Client: Here is the target, a sigma factor-like helix-turn-helix DNA-binding protein from Anaerotignum sp.: MKGKLDSDKGRMKVRLLDWGCAMERCVWKQEEMKKLMKLREEQKNLIKENDSAAVGKILEEIERRYEGEMEKLQAELVGLLEKKAETDEMLKALTEDEREFVELRFEKGYGFDYIGLQLHMSRATVFRLQDRTLEKLMQMEKDETT

And here is the starting 68-residue minibinder: MSEEEERFFNRHLTFLEEADEDDSDFIFVEFLKSVRDTLKNRVSKEELKSLLKYLVNFYLEIKAKRKR

Where does it sit?

Consultant: Mainly along the target helix running past Lys13, Leu17 and Trp28, and on a neighbouring patch around Arg105 to Gly111. All structures and binding effects here are predictions and may be mistaken.

Client: The first candidate is E18R. Binder Glu18, in helix 1, rests against target Gly111. Is predicted binding stronger or weaker?

Consultant: Weaker, with no reliable placement on the target. A positive charge may be unwelcome near target Arg105.

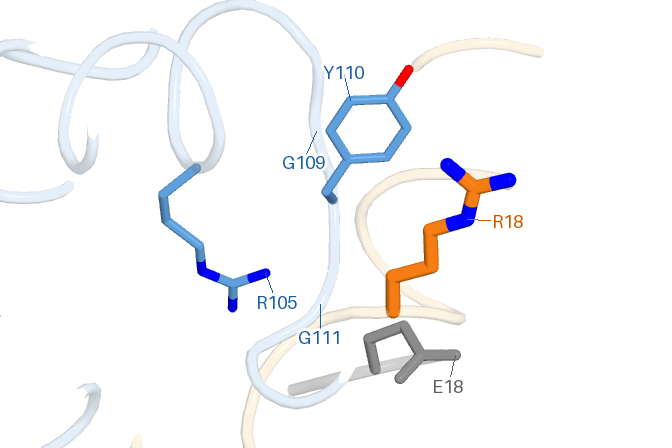
E18R near target Arg105 and Gly111, with the old side chain gray, the new one orange and target residues blue. Each close-up shows one of several predicted models, with close polar atoms joined by dashes; a bond that most other predictions lack is treated as absent in the text.

Client: N41Q lengthens a binder loop residue touching target Glu32. Is it predicted to bind worse than the parent sequence, our best so far?

Consultant: No, they're comparable. Gln41 keeps no lasting contact, while binder Ser34 gains a hydrogen bond to target Arg25. The Glu32 contact seems dispensable.

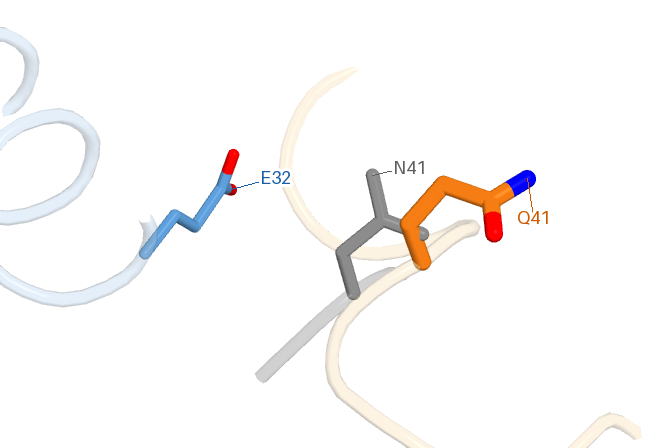
N41Q beside target Glu32.

Client: Binder loop residue Asp20 grazes target Phe127. Rank D20E against the parent sequence.

Consultant: The variant appears stronger in the model and becomes the parent sequence. Glu20 forms a salt bridge with target Lys13, lies against Phe127 and hydrogen-bonds to Gln130. One extra methylene probably supplies the reach, outweighing repulsion from target Asp131.

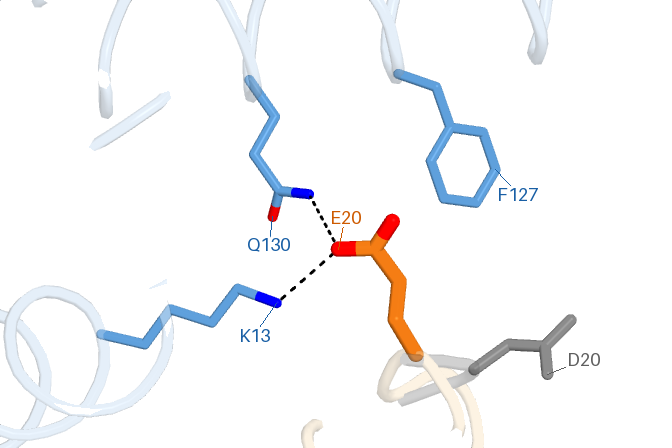
D20E with target Lys13, Phe127 and Gln130, the old binder superimposed on the new pose.

Client: In binder helix 2, Phe26 covers target Gly10, Arg11 and Val14, while Val35 has no steady partner. Could F26Y+V35I boost binding?

Consultant: Yes, a gain is predicted, and both swaps carry forward. Tyr26 covers the same residues, and Ile35 still has no stable contact. Elsewhere, binder Arg11 meets target Lys108 and binder Phe31 meets target Leu17. The fit may shift subtly, but neither swap can be credited alone.

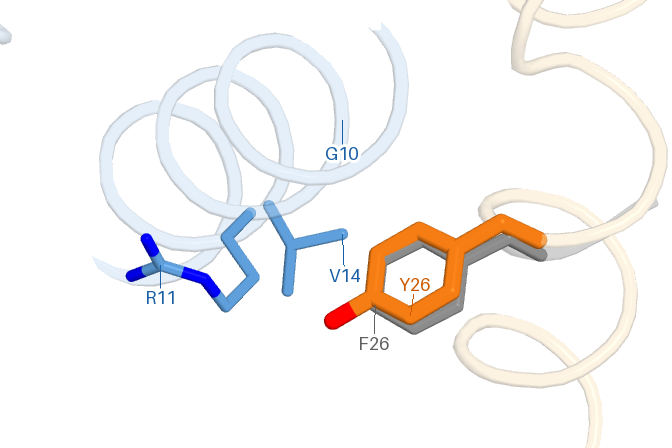
F26Y against target Gly10, Arg11 and Val14.

Client: E20S+R42T replaces Glu20, with its Lys13 bridge, and binder loop residue Arg42, which lies on target Trp28 and pairs with Glu31. Before I order it, does it hurt?

Consultant: Yes, predicted binding suffers badly, and no dependable pose emerges. Both replacements are short and uncharged, so they probably forfeit both salt bridges, though their shares are unclear.

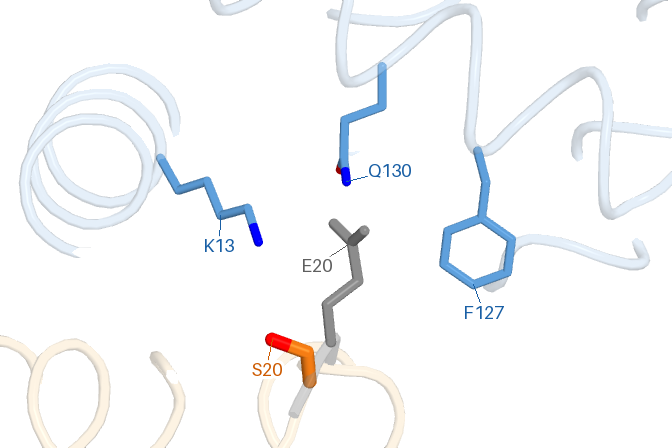
E20S with target Lys13, Phe127 and Gln130.

Client: Binder Phe15, in helix 1, nestles against target Leu17, Arg105 and Phe106, with a backbone hydrogen bond to Arg105. Can F15L out-bind the parent sequence?

Consultant: No, it is predicted to fall short. Leu15 keeps those neighbours but loses the hydrogen bond, and binder Glu20 loses its salt bridge. The larger ring probably seats the binder better.

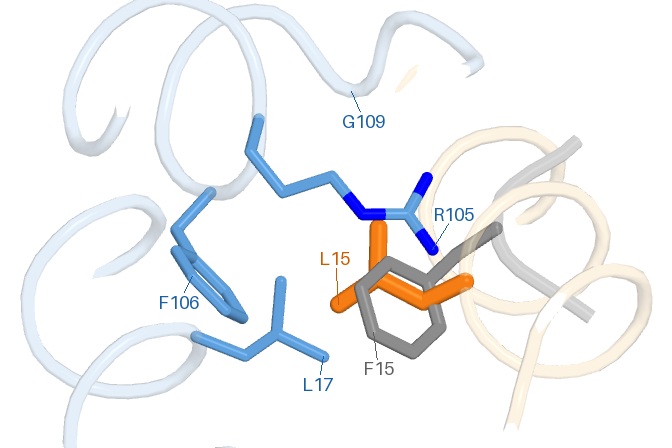
F15L among target Leu17, Arg105, Phe106 and Gly109.

Client: F8Y+E20N changes binder Phe8, in helix 1 against target Cys21 and Trp28, along with the bridging Glu20. Stronger or weaker?

Consultant: Much weaker, by prediction. Tyr8 keeps its neighbours and adds a hydrogen bond to target Arg25, but Asn20 only brushes Lys13. Losing Glu20's contacts is a plausible cause, although the tyrosine may contribute.

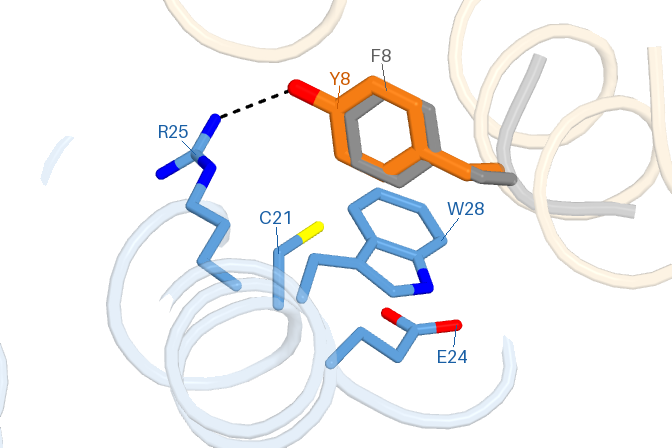
F8Y near target Cys21, Glu24, Arg25 and Trp28.

Client: Binder Glu4, early in helix 1, just skims target Trp28. Is E4S worse?

Consultant: Yes, it is predicted to be worse. Yet Ser4 both touches Trp28 and hydrogen-bonds to it, so the contacts don't explain the loss.

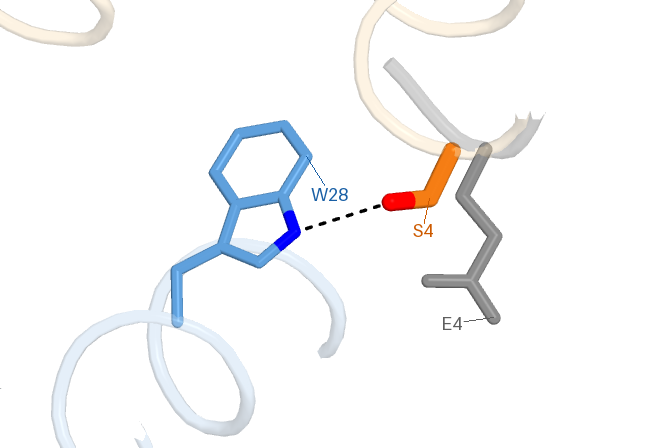
E4S beside target Trp28.

Client: In the binder loop, Asp22 sits near like-charged target Asp6, while Asp23 touches target Gly10 and bridges to Lys13. How does D22E+D23F rank?

Consultant: The parent sequence is predicted to bind far more strongly. Glu22 now pairs with Lys13 but approaches target Asp131, Phe23 rests on target Val14, and Glu20's bridge disappears. One new bridge apparently cannot replace the original arrangement around Lys13.

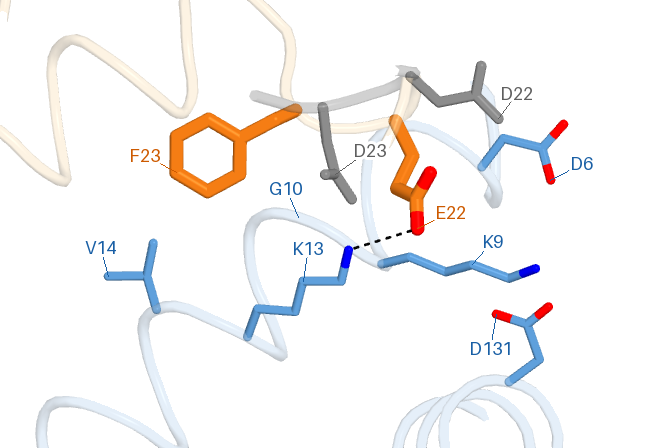
D22E+D23F with target Asp6, Lys9, Gly10, Lys13, Val14 and Asp131.

Client: Could R42V alone boost binding, replacing the binder arginine that spans target Trp28 and Glu31?

Consultant: No, binding is expected to drop sharply, and the model finds no convincing complex. Arginine can lie along a tryptophan ring while reaching an acid; valine has neither the length nor the charge.

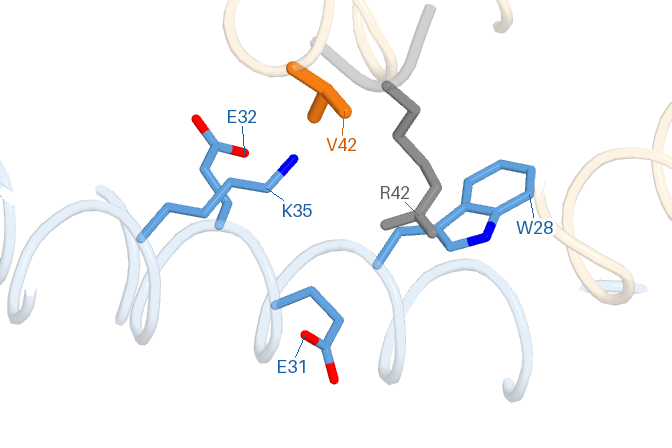
R42V near target Trp28, Glu31, Glu32 and Lys35.

Client: In binder helix 2, Tyr26 covers target Gly10, Arg11 and Val14, and Ser34 hydrogen-bonds to target Arg25. Would Y26G+S34Y hurt?

Consultant: Yes, severely in the prediction, which leaves the pose uncertain. Glycine removes a broad contact surface and can loosen a helix, while Tyr34 may crowd the interface. Either could be responsible.

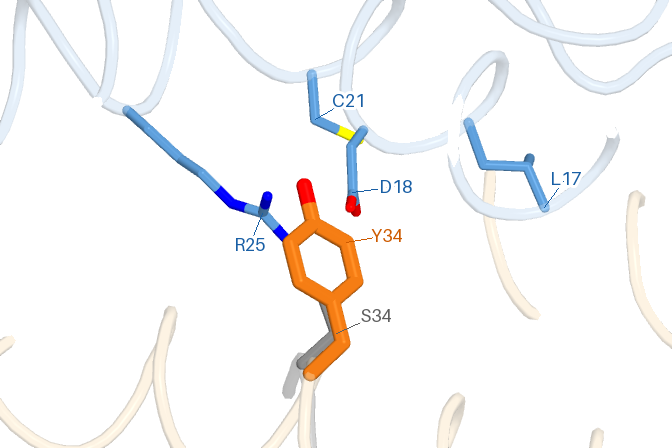
S34Y near target Leu17, Asp18, Cys21 and Arg25, superimposed on the earlier design's pose.

Client: Binder Glu18 now touches target Gly111 and Phe112, hydrogen-bonds to Arg105 and Phe112's backbone, and bridges to Arg123. Binder Asn41 grazes target Glu32. Can E18L+N41Q out-bind the parent sequence?

Consultant: No, it is predicted to fall far short, without a trustworthy pose. N41Q looks neutral in an earlier background, so suspicion falls on Leu18. Like arginine, leucine cannot stand in for a carboxylate at this polar patch.

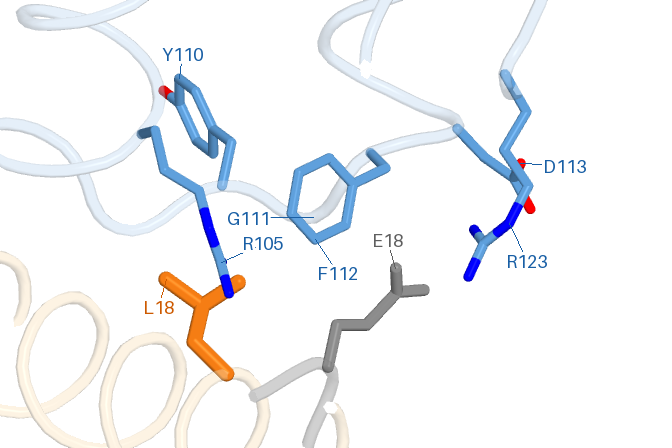
E18L near target Arg105, Gly111, Phe112 and Arg123, superimposed on the earlier design's pose.

Client: E20D returns to aspartate where binder Glu20 reaches target Lys13, Phe127 and Gln130. Stronger or weaker?

Consultant: Weaker, the model suggests. Asp20 makes only glancing contact with Lys13. The charge is unchanged, so length seems to matter too.

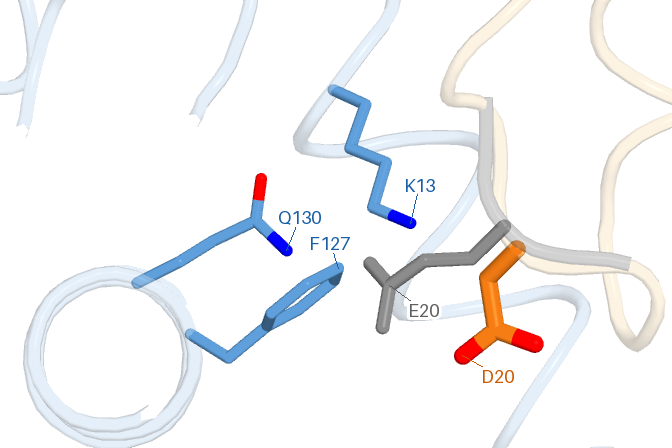
E20D with target Lys13, Phe127 and Gln130.

Client: T14N+E20F changes that same glutamate and binder Thr14, which skims target Gly109 and Tyr110 from helix 1. Is it worse?

Consultant: Yes, far worse by prediction. Asn14 grazes target Arg105, and Phe20 finds no lasting partner. Binder Glu21 picks up Lys13, evidently without compensating. Losing Glu20 probably contributes, but Asn14's effect isn't isolated.

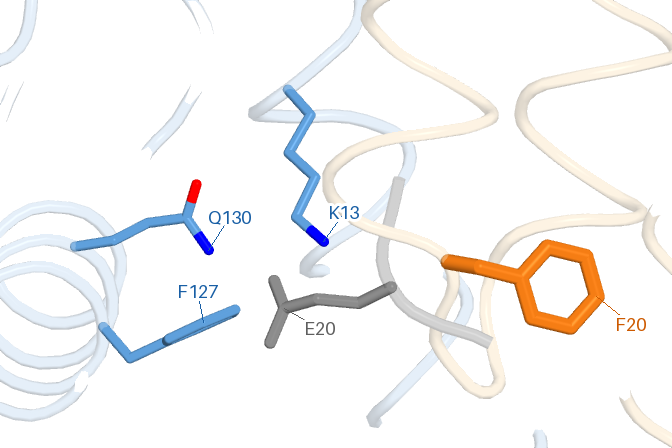
E20F with target Lys13, Phe127 and Gln130.

Client: Binder Phe31, in helix 2, leans on target Leu17. Where does F31M rank?

Consultant: The variant is computed to be stronger and becomes the parent sequence. Met31 only brushes Leu17, but binder Phe15 gains a backbone-to-backbone hydrogen bond with target Gly109. A slimmer, flexible side chain may let helix 1 settle better.

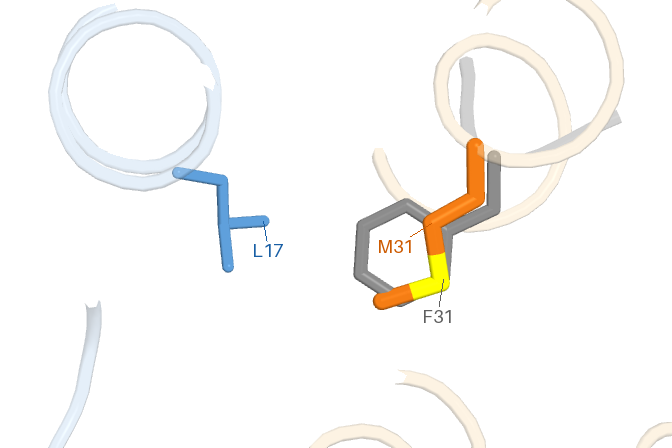
F31M beside target Leu17.

Client: Could E20Y boost binding, putting a tyrosine where binder Glu20 meets target Lys13, Phe127 and Gln130?

Consultant: No, it is predicted to reduce binding. Tyr20 merely grazes Phe127, and binder Glu18 loses its hydrogen bond to target Phe112. A ring seems a poor substitute for a long acid.

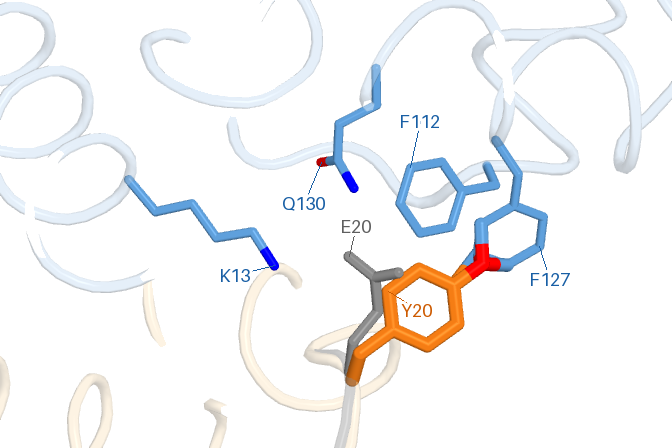
E20Y with target Lys13, Phe112, Phe127 and Gln130.

Client: Binder Met31 brushes target Leu17. Thr38, also in helix 2, touches target Arg25 and Trp28 and hydrogen-bonds to Arg25. Does M31F+T38G hurt?

Consultant: Yes, predicted binding suffers greatly. Phe31 holds no steady contact, Gly38 only skims target Trp28 and Glu32, and Phe15's bond to Gly109 vanishes. Undoing F31M probably costs something, and glycine likely adds to it by giving up Arg25.

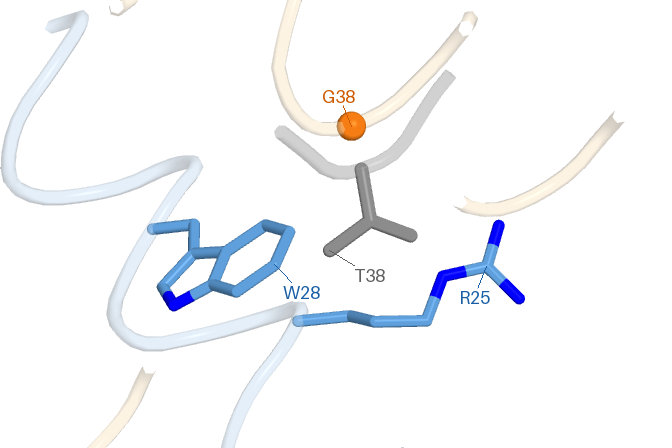
T38G near target Arg25 and Trp28.

Client: Binder Arg11, in helix 1, bridges to target Glu24, hydrogen-bonds to Glu107's backbone and touches Lys108. Can R11K out-bind the parent sequence?

Consultant: No, the prediction is a tie, so Arg11 stays. Lys11 keeps those contacts and adds a hydrogen bond to target Gly20's backbone. Either long, positive side chain seems adequate.

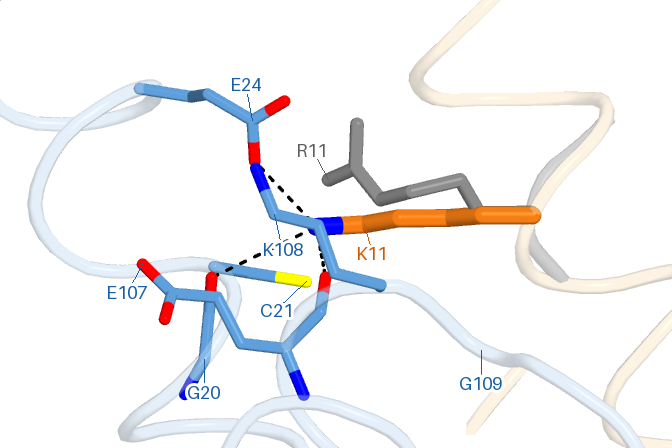
R11K among target Gly20, Glu24, Glu107 and Lys108.

Client: E4D shortens the binder glutamate that skims target Trp28. Stronger or weaker?

Consultant: Neither; they're predicted to be about equal, and Glu4 stays. Asp4 skims Trp28 too. Given the serine result, charge may matter more than length here.

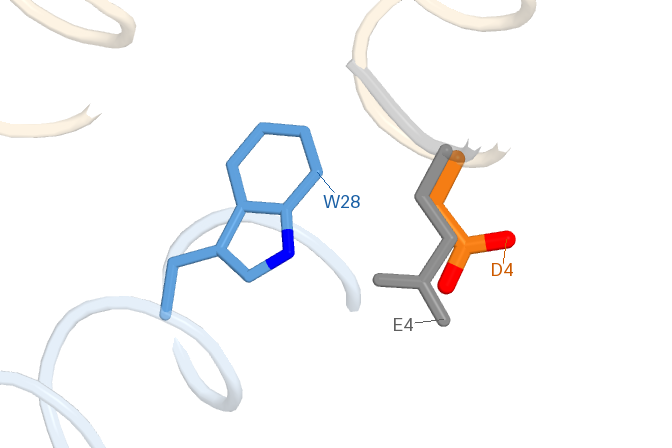
E4D beside target Trp28.

Client: Which design comes out best overall?

Consultant: The one carrying D20E+F26Y+F31M+V35I, predicted to bind far better than the start, with a confidently modelled interface: MSEEEERFFNRHLTFLEEAEEDDSDYIFVEMLKSIRDTLKNRVSKEELKSLLKYLVNFYLEIKAKRKR

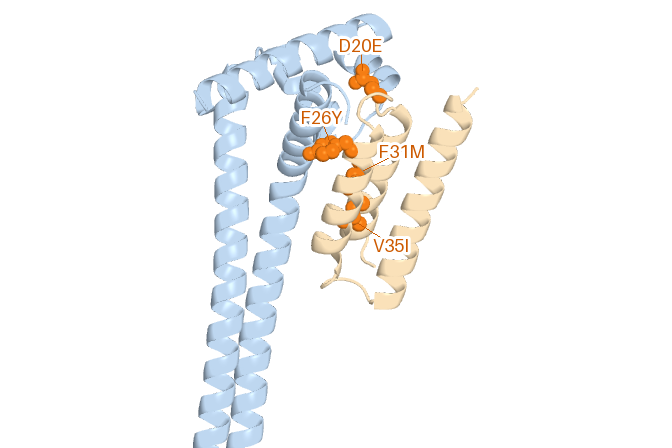
The final complex, with the target pale blue, the binder pale orange and side chains that differ from the start as orange spheres.

Client: So what does this target want from a binder?

Consultant: The predictions favor well-placed charges around an aromatic centre. On the binder, that means Glu18 facing target Arg105 and Arg123, and Glu20 reaching Lys13, Phe127 and Gln130, with Asp23 also bridging to Lys13. They favor Arg42 across target Trp28 and Glu31, and arginine or lysine at binder position 11 for target Glu24.

For packing, they favor Phe15 against target Leu17 and Phe106, and methionine over phenylalanine at binder position 31. The best design also keeps Phe8, Tyr26 and Thr38 along the target helix, though swaps there come only in pairs. Binder position 41 tolerates glutamine, and position 4 either acid.

They argue against reversing or removing the charge at binder position 18, shortening Glu20 or making it aromatic, and trimming Phe15 or Arg42. Glycine at the contacts in helix 2 looks risky, and an added hydrogen bond does not by itself mean better predicted binding.